Designing a nanobody against a Thermoplasmata sterol binding protein

The starting design is a 121-residue nanobody for which the model finds no reliable placement on its target, a sterol binding protein from Thermoplasmata. All structures and binding effects described here are computed, not measured.

Target: MTMEEQLRGLIDKFNKKMAEDEKMRDEVKHLTKTVNIDLDTEKYSFKLENAEIFDFSCTALNEADVVITSTPENLQKLLDKELRPMRAYLTKKITIKGKIQDLMFLKKFF

Starting nanobody: QVQLQESGGGLVQAGGSLRLSCTYSGQIPDILALGWFRQAPGKERETVATIHVLTGKTQYADAVKGRFTISRDNAKDTVYLEMNSLKPEDTAVYYCASLTVDDDDGVSWNWGQGTQVTVSS

The two are predicted to dock like this:
């Protein structure tokens, strides 16, 4: 099983939360970002604009504003809540190429 | 908890230079980023410069790009702001800041008490 189905599920949950929670939506609505997720053997991409994630693909964009690098094992632990996003970042279980404010998106996404 | 202590503020002529220092202590492994903010009278506190702890990458406000440099000395647990070509509009209280992760994976800025920088024409 690849991470594709789980990432699509996470995106659906994120978009639903943004539609239902105006406070959380306001916190991210200013972001316009392209995102790559690099999981060693699996690559994914999507776009974030106006507090909505769209254009999910099982390929990496040639260049992205944010590049999240991890492993399928660590991503699974994030999805299972066995690993917390910010602590994962601090311990290098997940790395992010991007701006500091992009870390807040990471926290909300996972 | 992270404790922050600023130093190096003062009065300087326009066109001059000043170096701010900030020592940080406590839960240093919980720090995501260090930075400098400033607040002029009657204005909101604004970001001046930040440095990402794990990557060393820096970001600057447009108003200070090319004039200010943020740097970090890991051996001394100190972050610096080198300010060159100072202008009267740079007059403000400058705050050292840390972006830290708490036990609940919460992320927030923590500020020092600030140091006054006054640039006279």
């Amino acid at each position: 099983m690849t991470m594709e189905e789980q990432l699509r599920g996470l995106i659906d949950k994120f978009n639903k939360k943004m539609a239902e929670d105006e406070k959380m939506r306001d916190e991210v609505k200013h972001l316009t970002k392209t995102v790559n997720i690099d999981l060693d053997t699996e690559k994914y991409s999507f776009k974030l604009e106006n507090a909505e994630i769209f254009d999910f693909s099982c390929t990496a964009l040639n260049e992205a504003d944010v590049v999240i690098t991890s492993t399928p094992e660590n991503l699974q632990k994030l999805l299972d809540k066995e690993l917390r996003p910010m602590r994962a970042y601090l311990t290098k279980k997940i790395t992010i190429k991007g701006k500091i404010q992009d870390l807040m998106f990471l926290k909300k996404f996972f | 908890q992270v404790q922050l202590q600023e130093s190096g503020g003062g009065l300087v002529q326009a066109g001059g230079s000043l170096r701010l220092s900030c020592t940080y202590s406590g839960q240093i492994p919980d720090i995501l980023a260090l930075g400098w903010f400033r607040q002029a009278p009657g204005k909101e506190r604004e970001t001046v410069a930040t440095i990402h702890v794990l990557t060393g990458k820096t970001q600057y406000a447009d108003a200070v790009k090319g004039r200010f440099t943020i740097s970090r000395d890991n051996a001394k647990d100190t972050v610096y702001l080198e300010m060159n070509s100072l202008k009267p509009e740079d007059t403000a209280v400058y705050y050292c800041a840390s972006l830290t992760v708490d036990d609940d994976d919460g992320v927030s800025w923590n500020w020092g008490q600030g140091t006054q920088v006054t640039v006279s024409s």

Residues are numbered sequentially along each chain, without an antibody numbering scheme. Mutations are always in the nanobody, whose binding loops are CDR1, CDR2 and CDR3. Each candidate is made from, and compared with, the best design so far, called the working design.

The first candidate, Thr50Met/Thr55Arg/Asp105Ser, scores below the starting design. It puts longer side chains at two CDR2 positions and removes a negative charge from CDR3. Neither version has a dependable pose, so contacts cannot explain the difference.

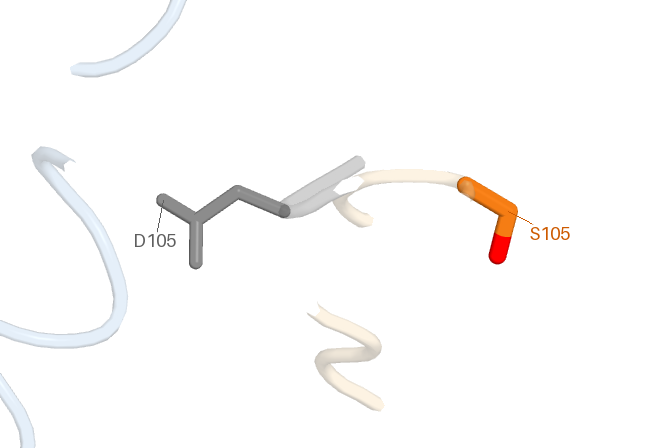
Asp105Ser, with the old binder laid onto the new pose and no target residue near enough to draw; close-ups show old side chains in gray, new ones in orange and target residues in blue. Each close-up shows one of several predicted models, with close polar atoms joined by dashes; the text goes by what most predictions agree on, which may be fewer bonds.

Asp103Val/Asp104Glu/Asp105Asn is less likely to bind, by the model. The mutations strip two charges from the acidic stretch of CDR3 and lengthen the side chain between them. The nanobody still finds no settled position.

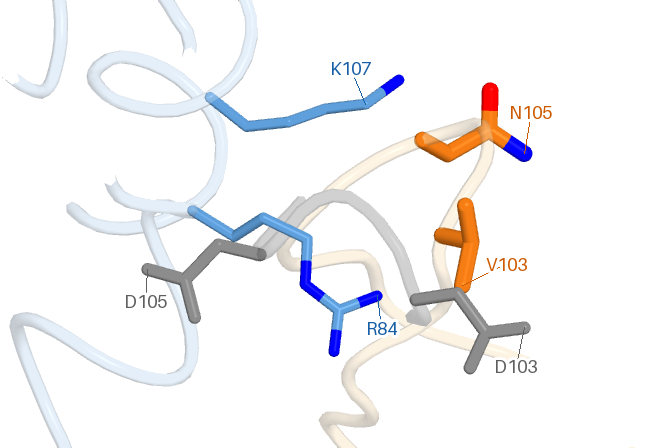
Asp105Asn and Asp103Val with target Arg84 and Lys107, the old binder laid onto the new pose.

Asp30Glu/Asp102Asn/Asp103Ser also scores below the start. It lengthens an acidic side chain in CDR1 and neutralizes two in CDR3, again without yielding a pose worth interpreting. The starting sequence remains the working design.

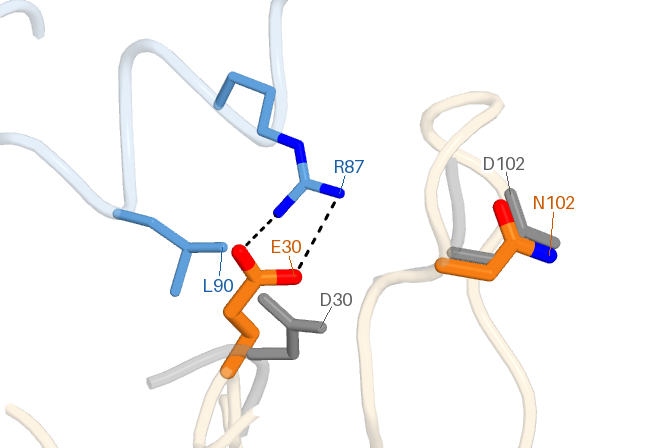
Asp30Glu and Asp102Asn with target Arg87 and Leu90.

His52Glu/Lys57Leu/Asp103Glu scores above the start and becomes the working design. A defined interface now appears. In CDR2, Glu52 lies against target Ile100 and hydrogen bonds to its backbone, while Leu57 grazes target Gly98 and Lys99. Glu103, in CDR3, makes no lasting contact. Gaining an acid and losing a lysine may suit a surface that carries Lys99, although the mutations' separate effects are unknown.

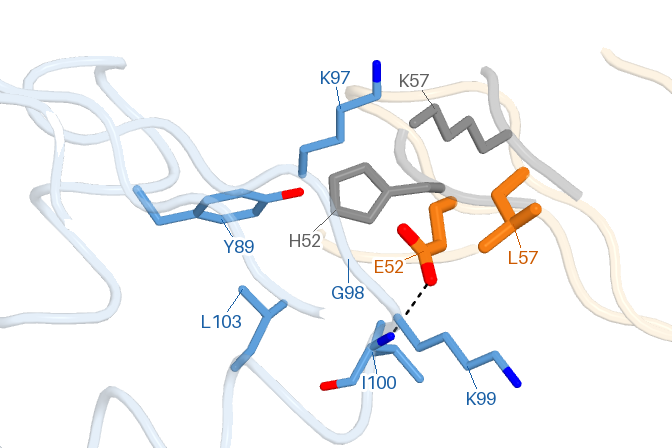
His52Glu and Lys57Leu with target residues including Gly98, Lys99 and Ile100.

With Glu52Gln/Asp104Phe/Val107Pro, the model finds binding far less likely. In the working design, Glu52 holds target Ile100, the backbone of Asp104 hydrogen bonds to target Arg84, and Val107 rests on target Met86. The candidate has no reliable pose. Since three contact positions change together, the loss cannot be pinned on any one.

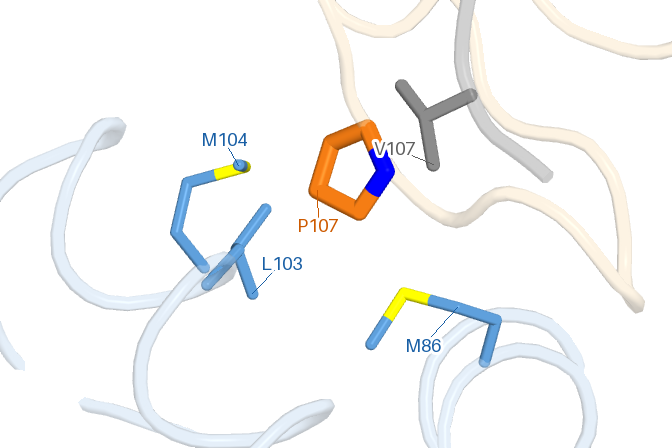
Val107Pro with target Met86, Leu103 and Met104.

Asp30Glu/Leu57Asn/Leu99Ser scores far below the working design, and its placement is uncertain. Asp30 had formed a salt bridge with target Arg87, Leu57 had brushed target Gly98 and Lys99, and Leu99 in CDR3 had covered target Ile100. Glutamate keeps the charge but changes its reach, while small, polar serine is probably a poor substitute for leucine on a hydrophobic surface.

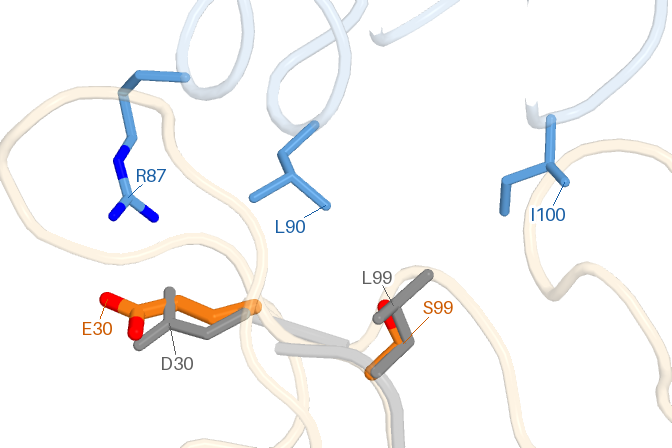
Asp30Glu and Leu99Ser with target Arg87, Leu90 and Ile100, the variant laid onto the earlier design's pose.

Glu52Gln/Leu54Ile/Leu99Lys is likewise far less likely to bind, by the model, and has no settled pose. Leu54 in CDR2 had nestled against target Tyr89 and Leu90, and isoleucine, which branches closer to the backbone, may fit there differently. Lysine would bring a charge to the spot beside target Ile100 where Leu99 sits, a plausible further cost.

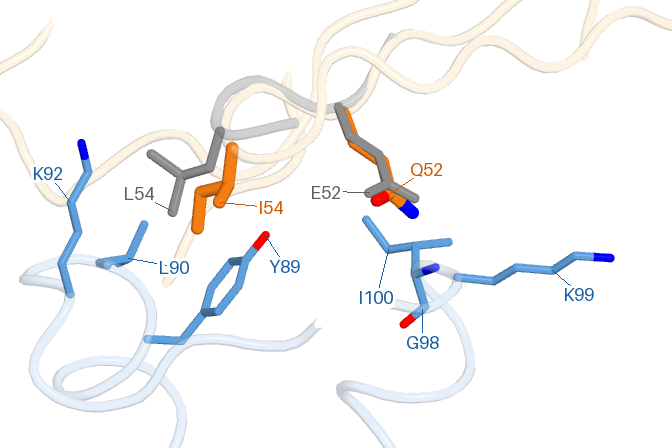
Leu54Ile and Glu52Gln with target Tyr89, Leu90, Gly98 and Ile100, the variant laid onto the earlier design's pose.

Leu57Ile/Asp104Gly/Asp105Leu falls far below the working design and loses the pose. Asp105 had lain against target Arg84 and Met86 and hydrogen bonded to the backbone of Met86 and Arg87, with its own backbone bonding to target Lys107. Met86 and Arg87 lie near the start of a helix, where exposed backbone NH groups commonly welcome a carboxylate. A leucine side chain cannot accept those bonds, and glycine next door may also loosen the loop.

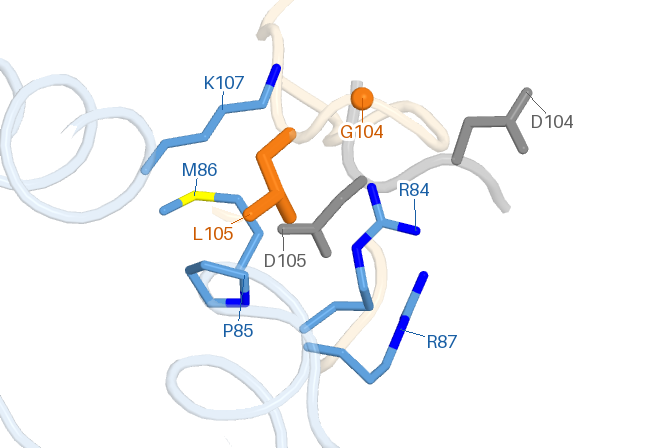
Asp105Leu and Asp104Gly with target Arg84, Met86, Arg87 and Lys107.

For Asp30Glu/Asp104His/Asp105Gln, the score is again far below that of the working design, with no trustworthy pose. The mutations disturb both of the nanobody's holds on target Arg87, the salt bridge from Asp30 and the backbone bond from Asp105. Glutamine can accept hydrogen bonds, but it is longer than aspartate and uncharged, which may suit this helix end poorly.

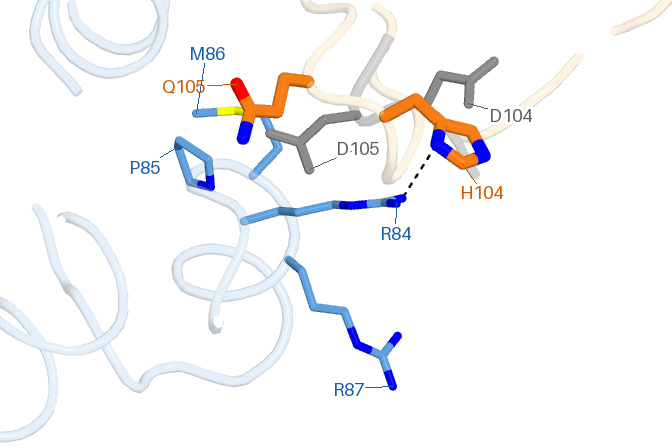
Asp105Gln and Asp104His with target Arg84, Pro85, Met86 and Arg87.

Leu57Ile/Asp105Tyr/Gly106Leu makes predicted binding far less likely, and the model cannot place the candidate with confidence. An aromatic ring replaces the compact carboxylate of Asp105, and leucine replaces a glycine that only skimmed target Lys107. Lost hydrogen bonds and a crowded loop are both reasonable explanations.

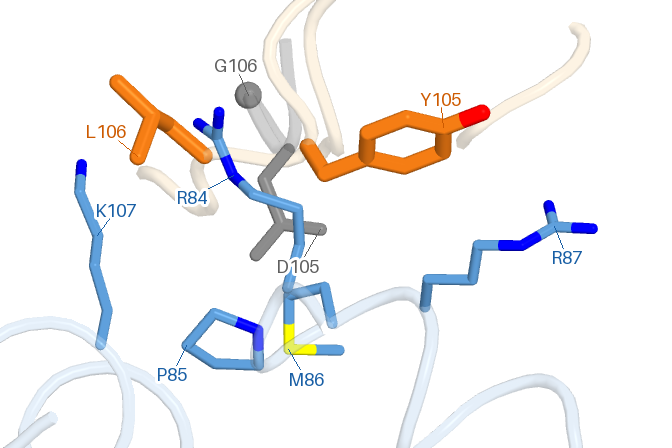
Asp105Tyr and Gly106Leu with target Arg84, Met86, Arg87 and Lys107.

Glu52Gln/Val107Pro/Ser108Thr scores above the working design and replaces it. Gln52 stays against target Ile100 but now hydrogen bonds to the backbone of Gly98; its amide can donate a bond, which a carboxylate cannot. The nanobody's Gln59 takes up a bond to the Ile100 backbone. Pro107 keeps valine's contact with target Met86 and also reaches Met104, while Thr108, like the serine before it, has no steady partner. Elsewhere, Leu32 gains contact with target Met86 and Leu54 with target Lys92.

Glu52Gln and Val107Pro scored far lower when combined with Asp104Phe. A mutation in a losing combination is therefore not necessarily harmful in itself.

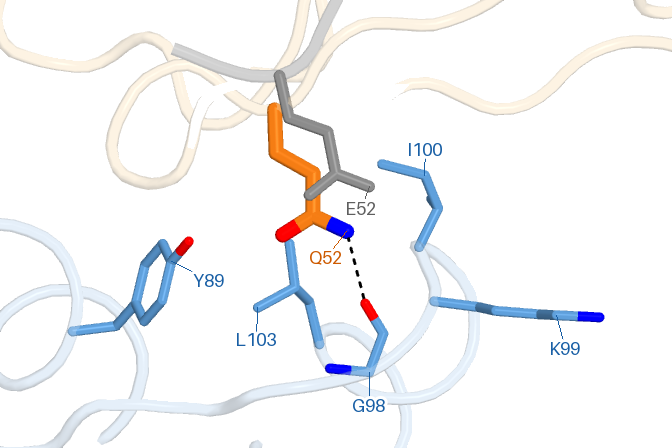
Glu52Gln with target residues including Gly98, Lys99 and Ile100.

Ile31Arg/Leu54Met/Trp109His scores far below the new working design and leaves no reliable pose. Ile31 in CDR1 had lightly touched target Leu90, and Trp109 in CDR3 had done the same at Ile100 and Met104. Leu54 had fitted against target Tyr89, Leu90 and Lys92. Two more polar side chains and a more flexible one may cover these largely hydrophobic surfaces less well.

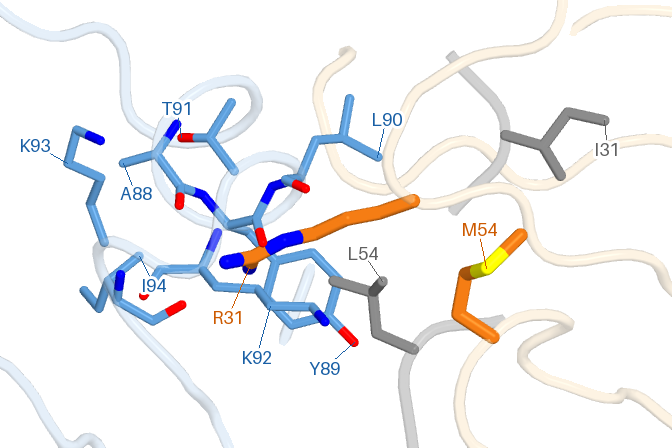
Leu54Met and Ile31Arg with target Tyr89, Leu90 and Lys92, the variant laid onto the earlier design's pose.

Asp30Gly/Leu54Asn/Gly106Arg is less likely to bind, by the model, though it keeps a pose. Gly30 gives up the salt bridge to target Arg87 and merely brushes Leu90. Asn54 still meets target Tyr89 and Lys92 and adds a hydrogen bond to the Tyr89 backbone, but loses Leu90. Arg106 finds no stable partner. The new bond apparently does not repay the lost charge pair and hydrophobic contact.

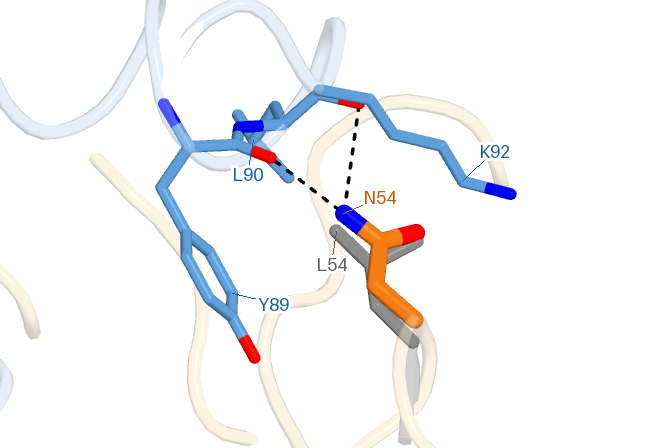
Leu54Asn with target Tyr89, Leu90 and Lys92.

The model puts Asp30Gly/Leu57Tyr/Trp109Tyr far below the working design and gives it no dependable placement. Once more the acid that pairs with target Arg87 is removed. Leu57 had only grazed target Gly98, and Trp109 had only grazed Ile100 and Met104, so contacts say little about what the tyrosines contribute.

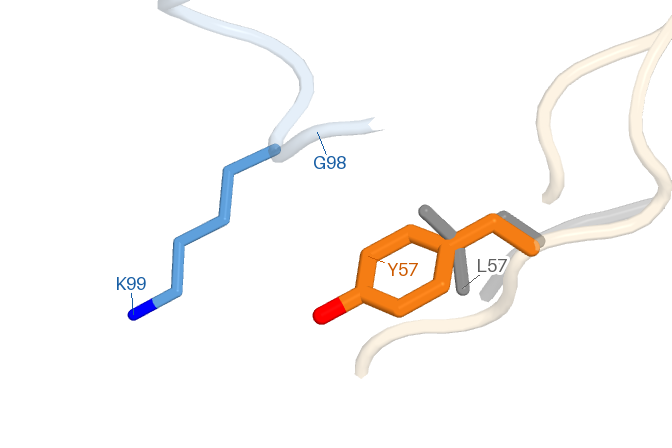
Leu57Tyr with target Gly98 and Lys99.

Pro29Ser/Asp104Phe/Gly106Glu is more likely to bind, by the model, and is carried forward as the working design. Ser29 in CDR1 skims target Leu90, as proline did. Phe104 lies loosely near target Arg84 and Lys107, without the backbone hydrogen bonds that Asp104 made to them, and Glu106 only brushes Lys107. Ala33 gains contact with target Ile100, while Leu32 loses Met86 and Leu54 loses Lys92. These contacts do not readily explain the gain. They do show that Phe104, part of an earlier losing combination, is tolerated in this setting.

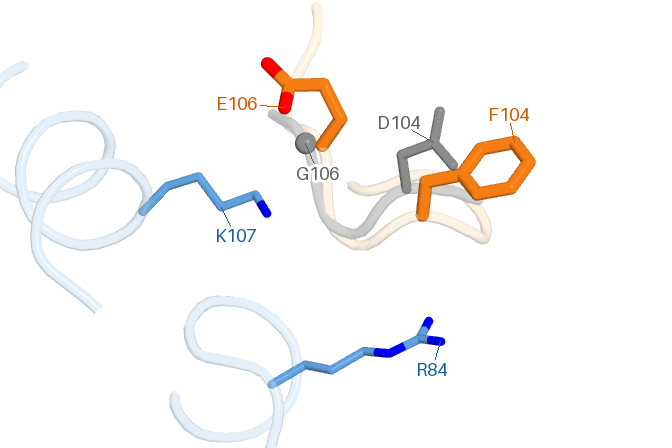
Asp104Phe and Gly106Glu with target Arg84 and Lys107.

Leu57Ile/Phe104Tyr/Asp105Asn scores below the working design. Asn105 still lies against target Arg84 and Met86, but the hydrogen bonds to the Met86 and Arg87 backbone are gone, as is the bond from the Glu103 backbone to target Arg84. Tyr104 makes no steady contact. There are gains: Ile57 meets target Lys97, Leu54 recovers Lys92, and Glu106 forms a salt bridge with Lys107. Because asparagine is close to aspartate in shape, the lost bonds suggest that charge matters at position 105.

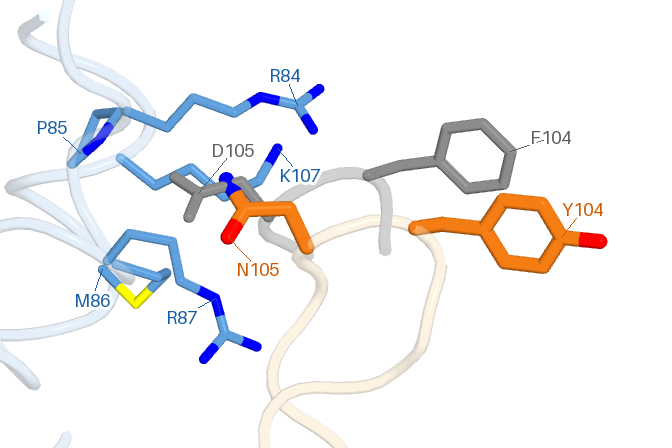
Asp105Asn and Phe104Tyr with target Arg84, Met86, Arg87 and Lys107.

Ser29Met/Leu32Tyr/Phe104Tyr is far less likely to bind, by the model, and no clear pose survives. Ser29 and Phe104 had touched the target only lightly, but Leu32 in CDR1 had sat against target Tyr89 and Leu90. A tyrosine ring may be too large for that space, though it is not tested alone.

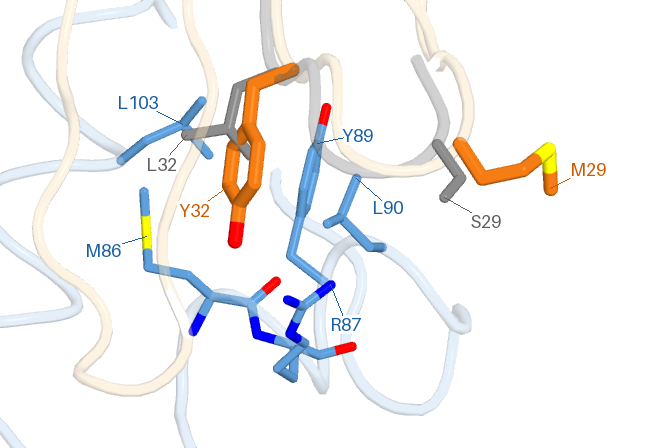
Leu32Tyr and Ser29Met with target residues including Met86, Tyr89 and Leu90.

Val101Ile/Asp105Glu/Trp109Phe scores far below the working design while retaining a pose. Glu105 preserves the bonds to the target's Met86 and Arg87 backbone and also touches Pro85. However, Ile101 keeps target Met86 but loses valine's contact with Leu90, and Phe109 no longer reaches target Ile100. Elsewhere, Gln59 and Glu103 lose their hydrogen bonds and Pro107 leaves Met86, although Leu54 regains Lys92 and Glu106 pairs with Lys107. The longer side chains at 101 and 105 may shift CDR3, so keeping the charge appears not to be enough.

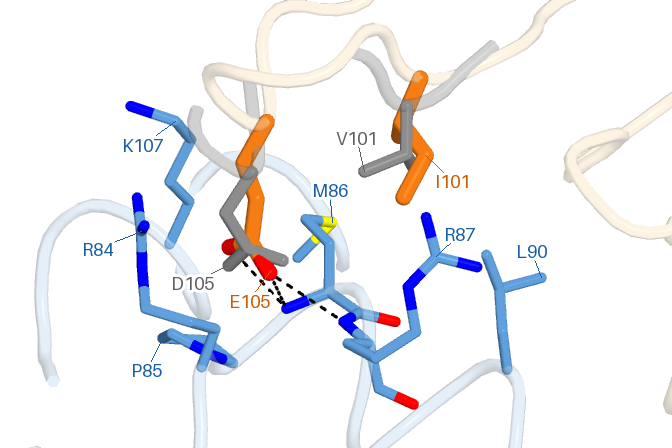
Asp105Glu and Val101Ile with target Arg84, Met86, Arg87 and Leu90.

The best design overall carries Pro29Ser/His52Gln/Lys57Leu/Asp103Glu/Asp104Phe/Gly106Glu/Val107Pro/Ser108Thr. It scores far above the start, and its predicted interface is confident.

Final nanobody: QVQLQESGGGLVQAGGSLRLSCTYSGQISDILALGWFRQAPGKERETVATIQVLTGLTQYADAVKGRFTISRDNAKDTVYLEMNSLKPEDTAVYYCASLTVDEFDEPTWNWGQGTQVTVSS

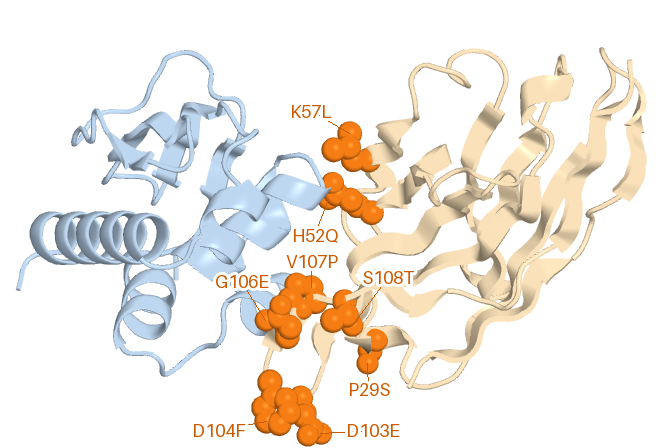
The whole final complex, with the target pale blue, the nanobody pale orange and side chains that differ from the start as orange spheres.

The predictions favor a binder that covers two neighboring hydrophobic patches with modestly sized side chains. On the first, target Tyr89 and Leu90 take Leu32 and Leu54, while Val101 spans Met86 and Leu90. On the second, target Ile100 takes Ala33, Thr50 and Gln52, and Met104 takes Leu99. Pro107 links the patches by touching both methionines.

Around these patches, the model favors polar groups that reach the target's backbone: Gln52 for Gly98, Gln59 for Ile100, and the short, charged Asp105 for Met86 and Arg87. Asp30 supplies a salt bridge to target Arg87, and the backbone of Glu103 bonds to Arg84. Positions 29, 104, 106 and 108 lie at the margins and accept some change.

The predictions argue against replacing Asp30 or Asp105, even with glutamate, against polar residues at 99, and against altering Leu32, Leu54 or Val101. Candidates that change Leu57 or Trp109 also score lower, despite the light contacts there. Every candidate combines mutations, so these preferences are inferences, best supported at positions 30, 54 and 105, where clear contacts and repeated outcomes agree.